Fitting a minibinder to a Pseudomonas Roadblock/LAMTOR2 domain protein

An exposed strand edge offers backbone hydrogen bonds to almost any sequence, so a binder must earn its specificity with side chains. The site on this Roadblock/LAMTOR2 domain-containing protein from Pseudomonas sets such an edge beside a helix, mixing nonpolar patches with amides and charges. The problem is which to cover with hydrocarbon and which to meet with polar partners.

The target sequence is: MNTSIPANPSASQPSQLKQLCQQQLVELATTTRGVRVAIVASSDGFPLASLNLEAKDSRRITAMGAALGALSQRIVQELVLAGLEGTVIEAAEGLVLCRQIANPITPMVLLVVTGEEANYGYAQWAVKHAARRLSESLNELGERPAGNL

The starting 75-residue binder is: QDYKTYQLTFENDGGDVGEDDLIATALKNANIIMKANGQPPFTYDKKTKTFSTADKKSSATFDGDKDTATIKVRQ

This is the structural model for those sequences.
Amino acid sequence: MNTSIPANPSASQPSQLKQLCQQQLVELATTTRGVRVAIVASSDGFPLASLNLEAKDSRRITAMGAALGALSQRIVQELVLAGLEGTVIEAAEGLVLCRQIANPITPMVLLVVTGEEANYGYAQWAVKHAARRLSESLNELGERPAGNL
Amino acid sequence: QDYKTYQLTFENDGGDVGEDDLIATALKNANIIMKANGQPPFTYDKKTKTFSTADKKSSATFDGDKDTATIKVRQ
């Protein structure tokens, strides 16, 4: 059984990247209570995959997320806290959790929206774990000899 | 009975992923969702372009104009 490889193994690396991103969003949403929206985007704000948000809205949200990430990184640098790893926005009816995804292909961000039913600590852990798993999958993809580097 | 809806959007700028590959990916992801819900998996019939489960309680569609799969899981 092929559980870790995209449905079409002859697909290009950009296609496999997007498929891995989508699969990780589905895994997160099915294992984490309260996830309502999830997006993987490049750090400059272009969405790669989304769950429960239409593409037009994803572009708007990830563009704002990129600006937030840049400002957050500057705050972290000004306060001498090394590198930004993530940002949490606490709202009246839920959370927005942003997490950096380190990988050799392109800088990426995982953005997750939860409702009130989410457990704060578990949601943070789940999003961190999802970003780490995606980073590991992308590292494996980047190691293929097809000249992906 | 209510449904829990998952909308999966595939960012396919420039059409670099063919529709058959998107549908295969959607089916794989739909079935991760179904397993997590303890329900029978979807199968896809290419001739009718339809998703179905053996118990016919949940549904799924793929919109090729939006590259979006919609999965509705019977609660």
């Amino acid at each position: 059984m092929n559980t870790s490889i995209p449905a079409n193994p002859s697909a290009s690396q950009p296609s496999q990247l997007k498929q891995l991103c989508q699969q990780q969003l589905v895994e997160l949403a099915t294992t984490t209570r309260g996830v309502r929206v999830a997006i993987v985007a490049s750090s400059d704000g272009f969405p790669l995959a989304s769950l429960n948000l239409e593409a037009k809205d994803s572009r708007r949200i990830t563009a704002m997320g990129a600006a937030l990430g840049a400002l957050s990184q500057r705050i972290v640098q000004e306060l001498v806290l090394a590198g930004l790893e993530g940002t949490v926005i606490e709202a009246a009816e839920g959370l927005v959790l942003c997490r950096q995804i380190a990988n050799p292909i392109t800088p990426m961000v995982l953005l997750v929206v939860t409702g009130e039913e989410a457990n704060y600590g578990y949601a943070q852990w789940a999003v961190k774990h999802a970003a780490r798993r995606l980073s590991e999958s992308l590292n494996e993809l980047g190691e293929r000899p097809a000249g992906n580097l | 009975q209510d449904y829990k809806t998952y909308q999966l959007t595939f960012e396919n700028d420039g059409g670099d992923v063919g529709e058959d590959d998107l549908i295969a990916t959607a089916l794989k992801n739909a079935n991760i969702i179904m397993k997590a819900n303890g329900q029978p998996p979807f199968t896809y019939d290419k001739k009718t372009k339809t998703f179905s489960t053996a118990d016919k309680k949940s549904s799924a569609t793929f919109d090729g104009d939006k590259d979006t799969a919609t999965i509705k899981v019977r609660q």

The binder's first strand pairs with the target's backbone at S50 and N52, while its first helix lies against target Q19, Q23, V26, E27 and T30. All structures and effects on binding here are computed, and none is measured. Each mutant is made from the best design so far, called the current lead, and is compared with it. Substitutions are always in the binder.

What does Q7M + A36M do to the starting design? The pair is predicted to be beneficial and becomes the current lead. On the binder's strand, M7 keeps the backbone hydrogen bonds that Q7 makes with target N52 and adds packing against target N52, L53 and E54. Its flexible, nonpolar side chain plausibly suits that loop better than an amide does. In the helix, M36 rests on target T30 as alanine does, and binder Y6 gains contact with target A29 and T30. The benefit cannot be divided between the substitutions.

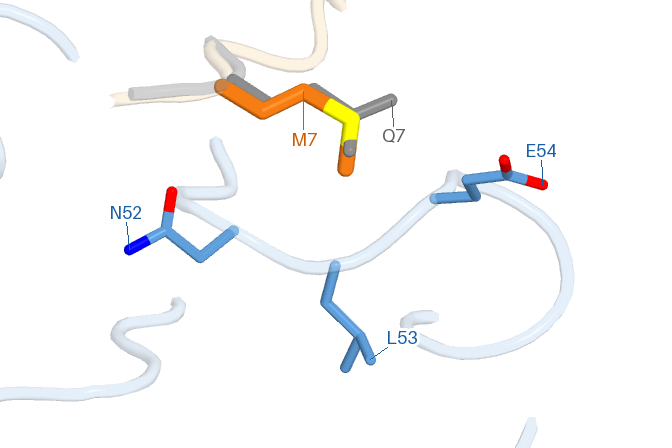
Q7M is shown with target N52, L53 and E54, with the old side chain gray, the new one orange and target residues blue. The close-ups each come from a single predicted structure, whose polar contacts are dashed; only those that persist from model to model count as bonds in the text.

How does F10Q + E11V + T25S fare? It comes out far behind in the prediction, with no reliable binding pose. In the current lead, binder F10 lies on target Q22, E11 lies against target K18, P47 and L48, and T25 only grazes target P14. Losing the broad aromatic face at the end of the strand may be costly, but no single cause can be identified.

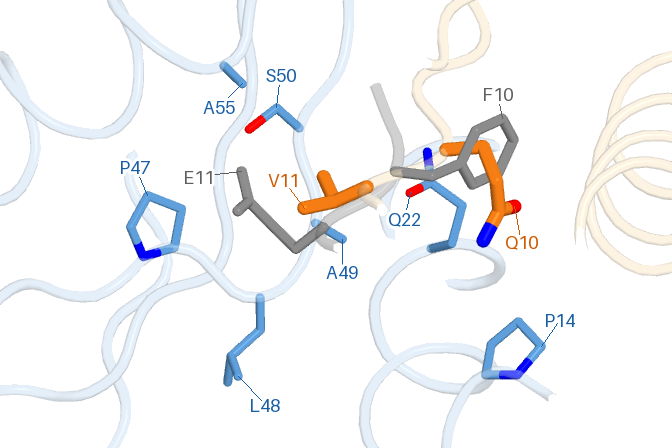
E11V and F10Q, laid onto the earlier design's pose, appear with target P14, Q22, P47 to S50 and A55.

What happens with K4R + E11L? The prediction is deleterious. Binder R4 hydrogen-bonds to the backbone of target A29, which lysine scarcely reaches. In the loop after the strand, L11 retains contact with target P47 and L48 and extends to A49 and A55. Meanwhile, binder L8 loses its packing on target V26 and L51. That loss may outweigh the gains, though either substitution could be responsible.

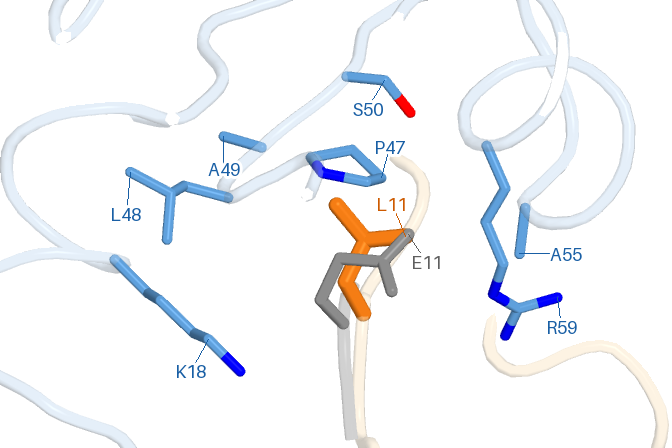
E11L is shown with target K18, P47 to S50, A55 and R59.

Where does D16Q + K66N stand? It falls behind the current lead in the prediction. Binder position 16, in a loop, makes only glancing contact either way. Binder K66, in another loop, packs against target E54 and forms a salt bridge with it, whereas the shorter, uncharged asparagine has no lasting contact. The lost charge pair is the likelier explanation.

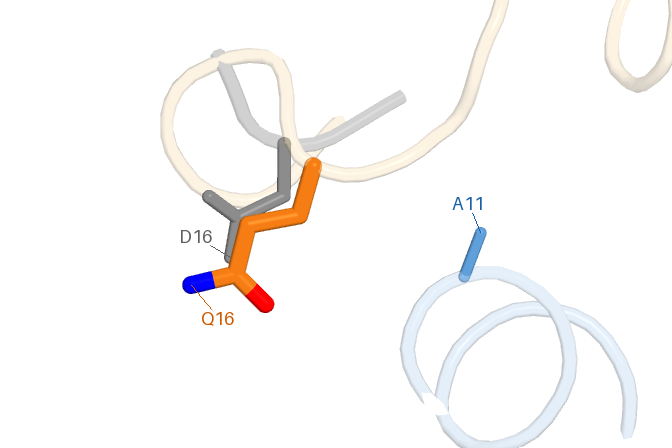
D16Q is shown with target A11.

What is the effect of L8Y + T9S + K66F? It is predicted to be strongly deleterious, and the binder cannot be placed with confidence. In the current lead, binder L8 touches target V26 and L51, while T9 pairs with target S50, packs on S50, E54 and A55, and hydrogen-bonds to the L53 backbone. Tyrosine may crowd the strand, serine lacks threonine's methyl group, and phenylalanine cannot form a salt bridge with target E54. Any of these could contribute.

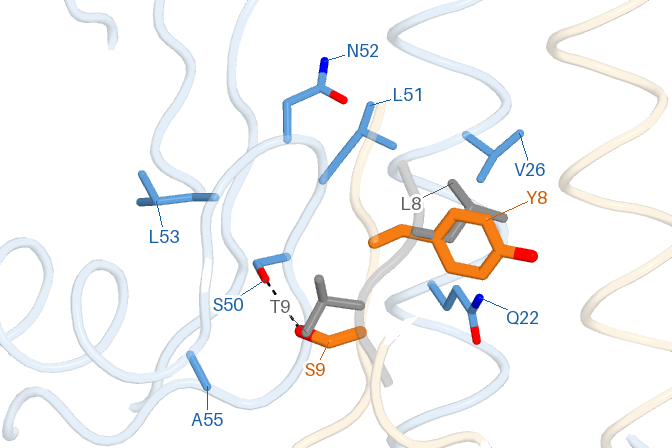
T9S and L8Y are shown with target Q22, V26, S50 to L53 and A55.

How does M7H + N29H + I33S compare? This mutant trails by a wide margin in the prediction and has no dependable pose. It alters both the strand, where M7 covers the target's N52 to E54 loop, and the helix, where N29 touches target V26 and I33 touches V26 and T30. Replacing methionine and isoleucine with polar residues plausibly weakens both surfaces at once.

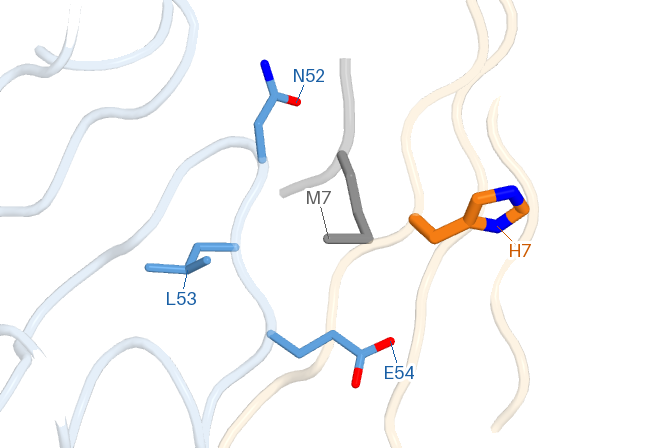
M7H, laid onto the earlier design's pose, appears with target N52, L53 and E54.

What follows from E11T + I33L + K66R? The predicted effect is strongly deleterious. Binder R66 preserves the salt bridge with target E54, and T11 hydrogen-bonds with target K18, P47 and L48 in place of glutamate's packing. Binder L33 still meets target V26 but loses T30, while Y6 comes away from target A29 and T30. New hydrogen bonds may be poor compensation for lost packing, since those groups could already bond to water.

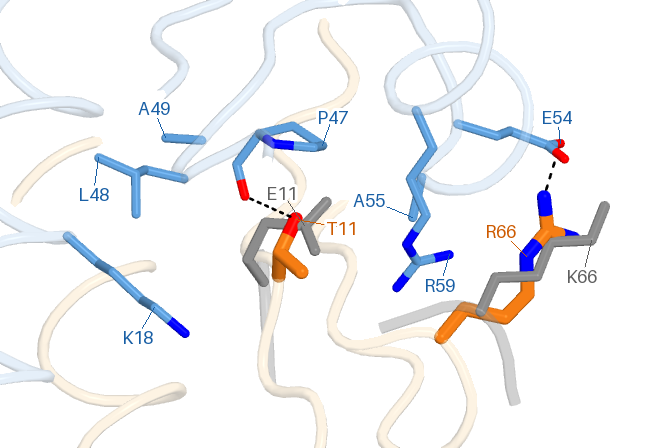
E11T and K66R are shown with target K18, P47 to A49, E54, A55 and R59.

What does D16E do alone? It is predicted to be neutral, and the current lead stays. Binder D16 brushes target A11 and S12, and E16 brushes only A11. Lengthening a peripheral side chain while keeping its charge apparently matters little.

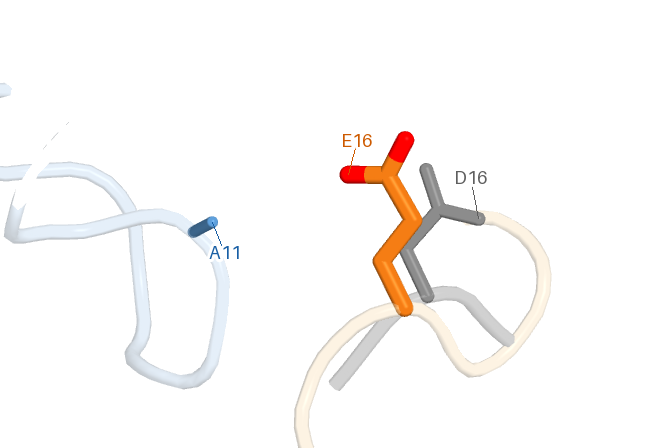
D16E is shown with target A11.

How does T9L + G18Y + D21T turn out? It comes out far behind in the prediction. Binder L9 keeps the strand pairing with target S50, but it has no hydroxyl to bond to the target L53 backbone and also loses contact with E54. Replacing the binder's loop glycine with Y18 removes a backbone hydrogen bond to target S12, and T21 gives up aspartate's contacts with target S12 and Q13. The penalty may be shared among these losses.

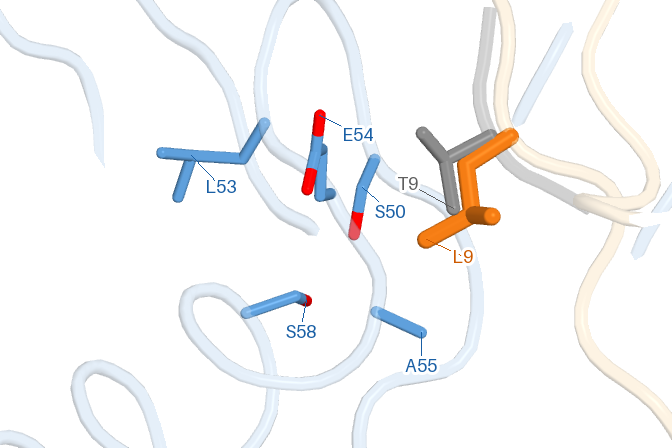
T9L is shown with target S50, L53, E54, A55 and S58.

What about L22Y? This single substitution in the binder's helix is predicted to be strongly deleterious. Tyrosine packs on target P14, which leucine only skims, while binder Y6 loses target A29. These contacts do not explain so large a drop, although the bulkier ring might disturb the binder's own packing.

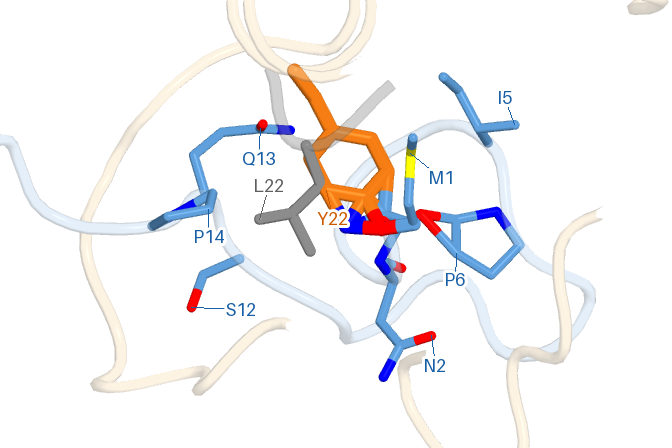
L22Y, with the old binder laid onto the new pose, appears with target M1, N2, I5, P6 and S12 to P14.

Where does K4A + K28L land? The prediction puts it far behind. Binder A4 loses a faint contact with target A29, while L28 packs on target Q23, which lysine only approaches. Binder Y6 loses target A29, and T9 loses its packing on target S50. These modest shifts leave the size of the penalty unexplained.

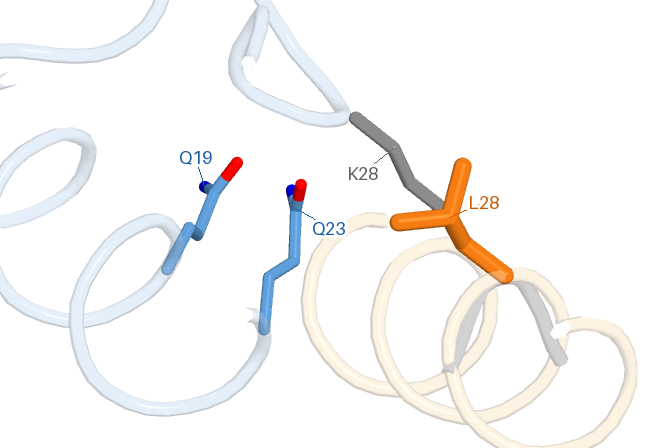
K28L is shown with target Q19 and Q23.

What does E11I do by itself? It comes out ahead in the prediction and becomes the current lead. Binder I11 retains packing on target P47 and L48, adds A55, and hydrogen-bonds through its backbone to target K18. This largely nonpolar patch plausibly prefers hydrocarbon to a carboxylate. The earlier valine and leucine mutants carry other substitutions, so they cannot show whether isoleucine's particular shape is required.

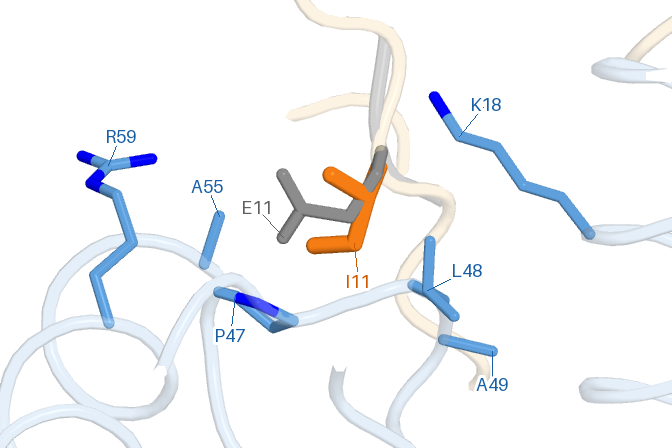
E11I is shown with target K18, P47 to A49, A55 and R59.

How does M7I + M34A perform? A large deleterious effect is predicted. Binder I7 keeps the backbone hydrogen bonds with target N52 but loses methionine's packing along N52 to E54, and binder T9 and K66 also stop packing on target E54. Isoleucine's shorter, branched side chain may lack the necessary reach. Binder position 34 has no steady target contact either way, but an effect on the binder's fold remains possible.

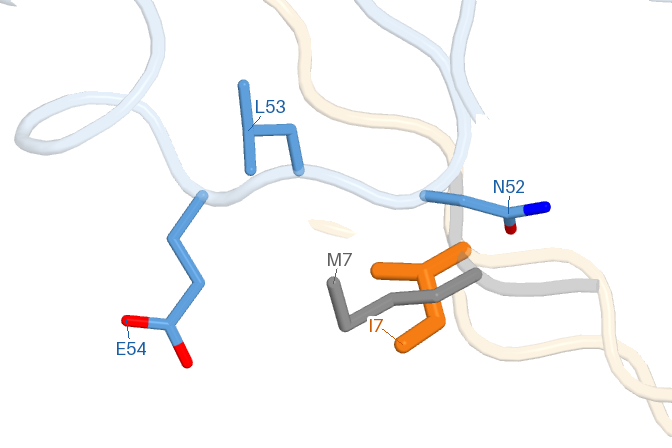
M7I is shown with target N52, L53 and E54.

What comes of L8H + I11F + K66Y? It is predicted to be strongly deleterious, with no trustworthy pose. Rings replace the binder's leucine against target V26, its isoleucine against target P47, L48 and A55, and its lysine paired with target E54. Poor fit and lost charge are both plausible causes, and this mutant cannot separate them.

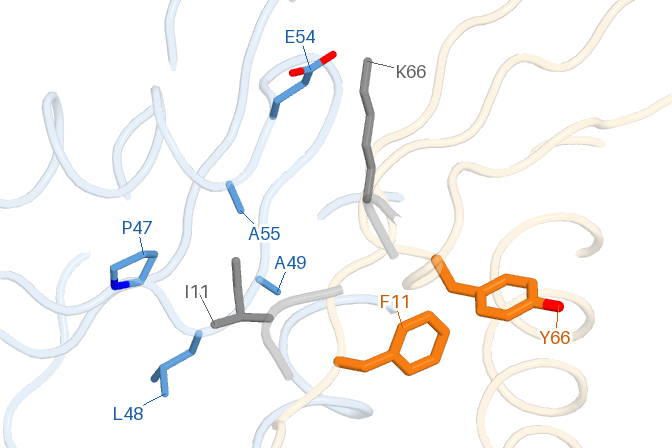
I11F and K66Y, laid onto the earlier design's pose, appear with target P47 to A49, E54 and A55.

What is the result of D16E + V17D + M36A? The combination is predicted to be beneficial and is carried forward as the current lead. In the binder's loop, V17 hardly reaches target S15, whereas D17 hydrogen-bonds to it and forms a salt bridge with target K18. Binder E16 makes no steady contact, and the restored A36 still touches target T30. Since D16E alone is neutral in an earlier lead, the new charge pair is a likely source of the gain, although M36A may contribute.

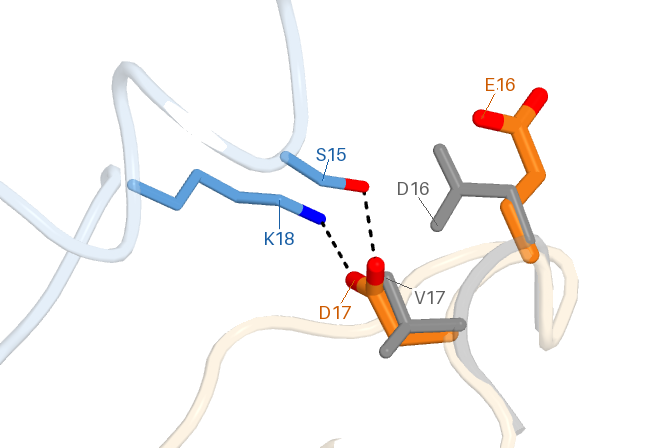
V17D and D16E are shown with target S15 and K18.

What happens with I11D? The mutant falls far behind in the prediction. Binder D11 still touches target P47 and L48 but loses A55, and the salt bridge between binder D17 and target K18 disappears. Together with E11I, this suggests that a carboxylate is poorly suited to this patch, even with a target lysine nearby.

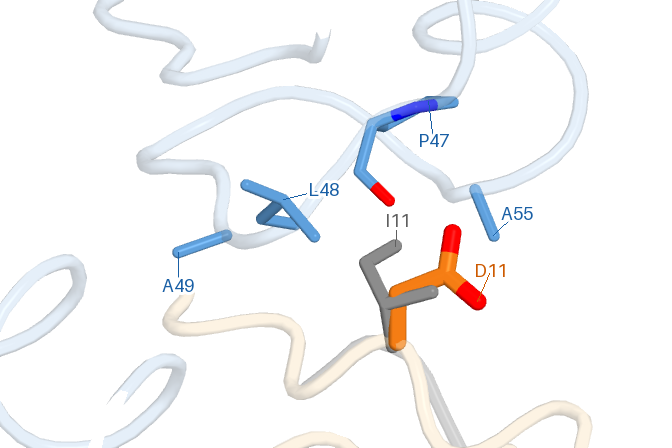
I11D is shown with target P47 to A49 and A55.

How does D13A + N29K + A36S fare? The predicted outcome is strongly deleterious. Binder A13 cannot keep the loop aspartate's salt bridge with target R59, and K29 contacts target Q23 instead of V26. Binder S36 adds a hydrogen bond to the target T30 backbone, but D17 loses its salt bridge with target K18. The lost charge pairs and helix packing probably outweigh the new bond.

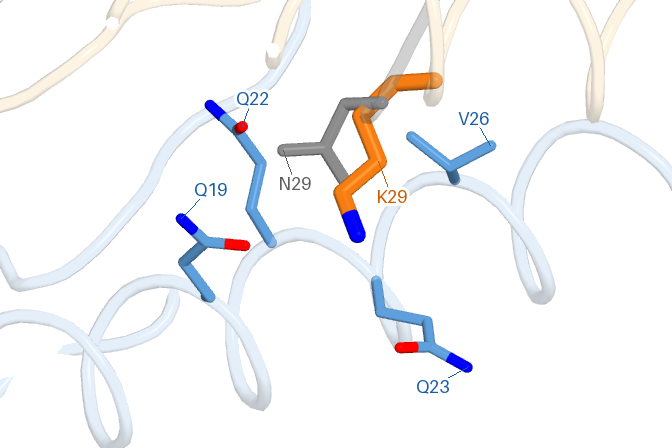
N29K is shown with target Q19, Q22, Q23 and V26.

What does Y6H + I32V + A36V do? It comes out far behind in the prediction, and the binder adopts a different pose. Binder H6 loses tyrosine's contact with target T30. Binder V32 meets target L68 instead of Q23 and V26, and V36 meets target V76 and L81 instead of T30. Reshaping these side chains together may spoil the fit to the target helix.

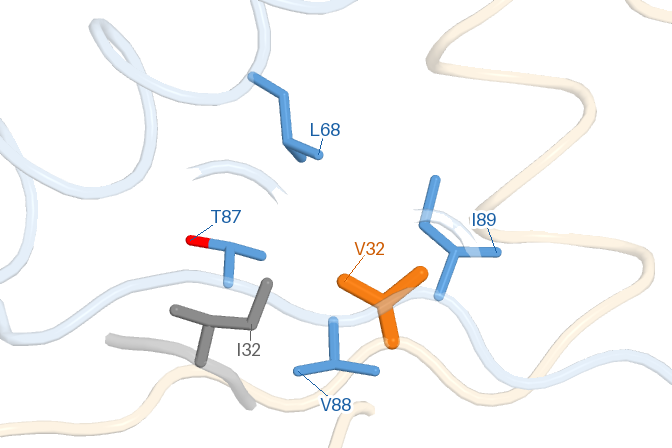
I32V, with the old binder laid onto the new pose, appears with target L68, T87, V88 and I89.

The best design overall carries Q7M + E11I + D16E + V17D. It comes out far ahead of the starting design in the prediction, with a confidently modelled interface.

Its sequence is: QDYKTYMLTFINDGGEDGEDDLIATALKNANIIMKANGQPPFTYDKKTKTFSTADKKSSATFDGDKDTATIKVRQ

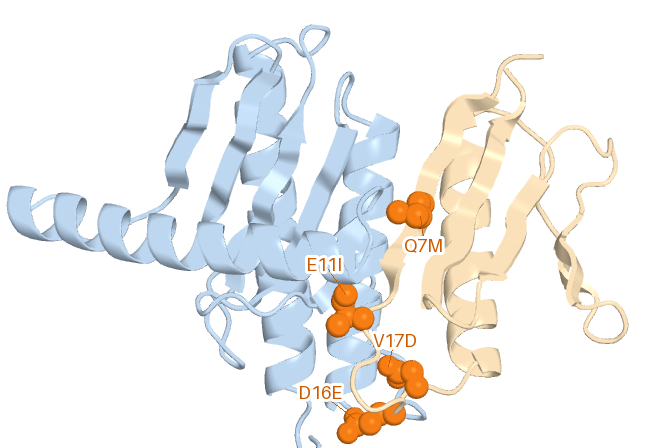
The whole final complex shows the target in pale blue, the binder in pale orange and the side chains that differ from the start as orange spheres.

For this target, the predictions favor a binder strand paired with target S50 and N52. It carries a long, flexible, nonpolar residue at position 7, a threonine at 9 that both packs and hydrogen-bonds, and an aromatic at 10 over target Q22. Just beyond it, isoleucine at 11 covers target P47, L48 and A55. Against the target helix at Q23, V26 and T30, the favored design keeps binder Y6, N29, I32, I33 and a small A36, with K28 hydrogen-bonded to target Q23. Around the rim, it pairs binder D13 with target R59, D17 with target K18, and K66 with target E54.

The predictions most directly disfavor an acid at binder position 11 and tyrosine at 22. Mutants that remove the rim charges, put rings at 8, or shorten the side chains at 7, 32 or 33 also fall behind, though always in company with other substitutions. The favored pattern is close-fitting nonpolar contact along the paired strand and helix, with complementary charges at the edges.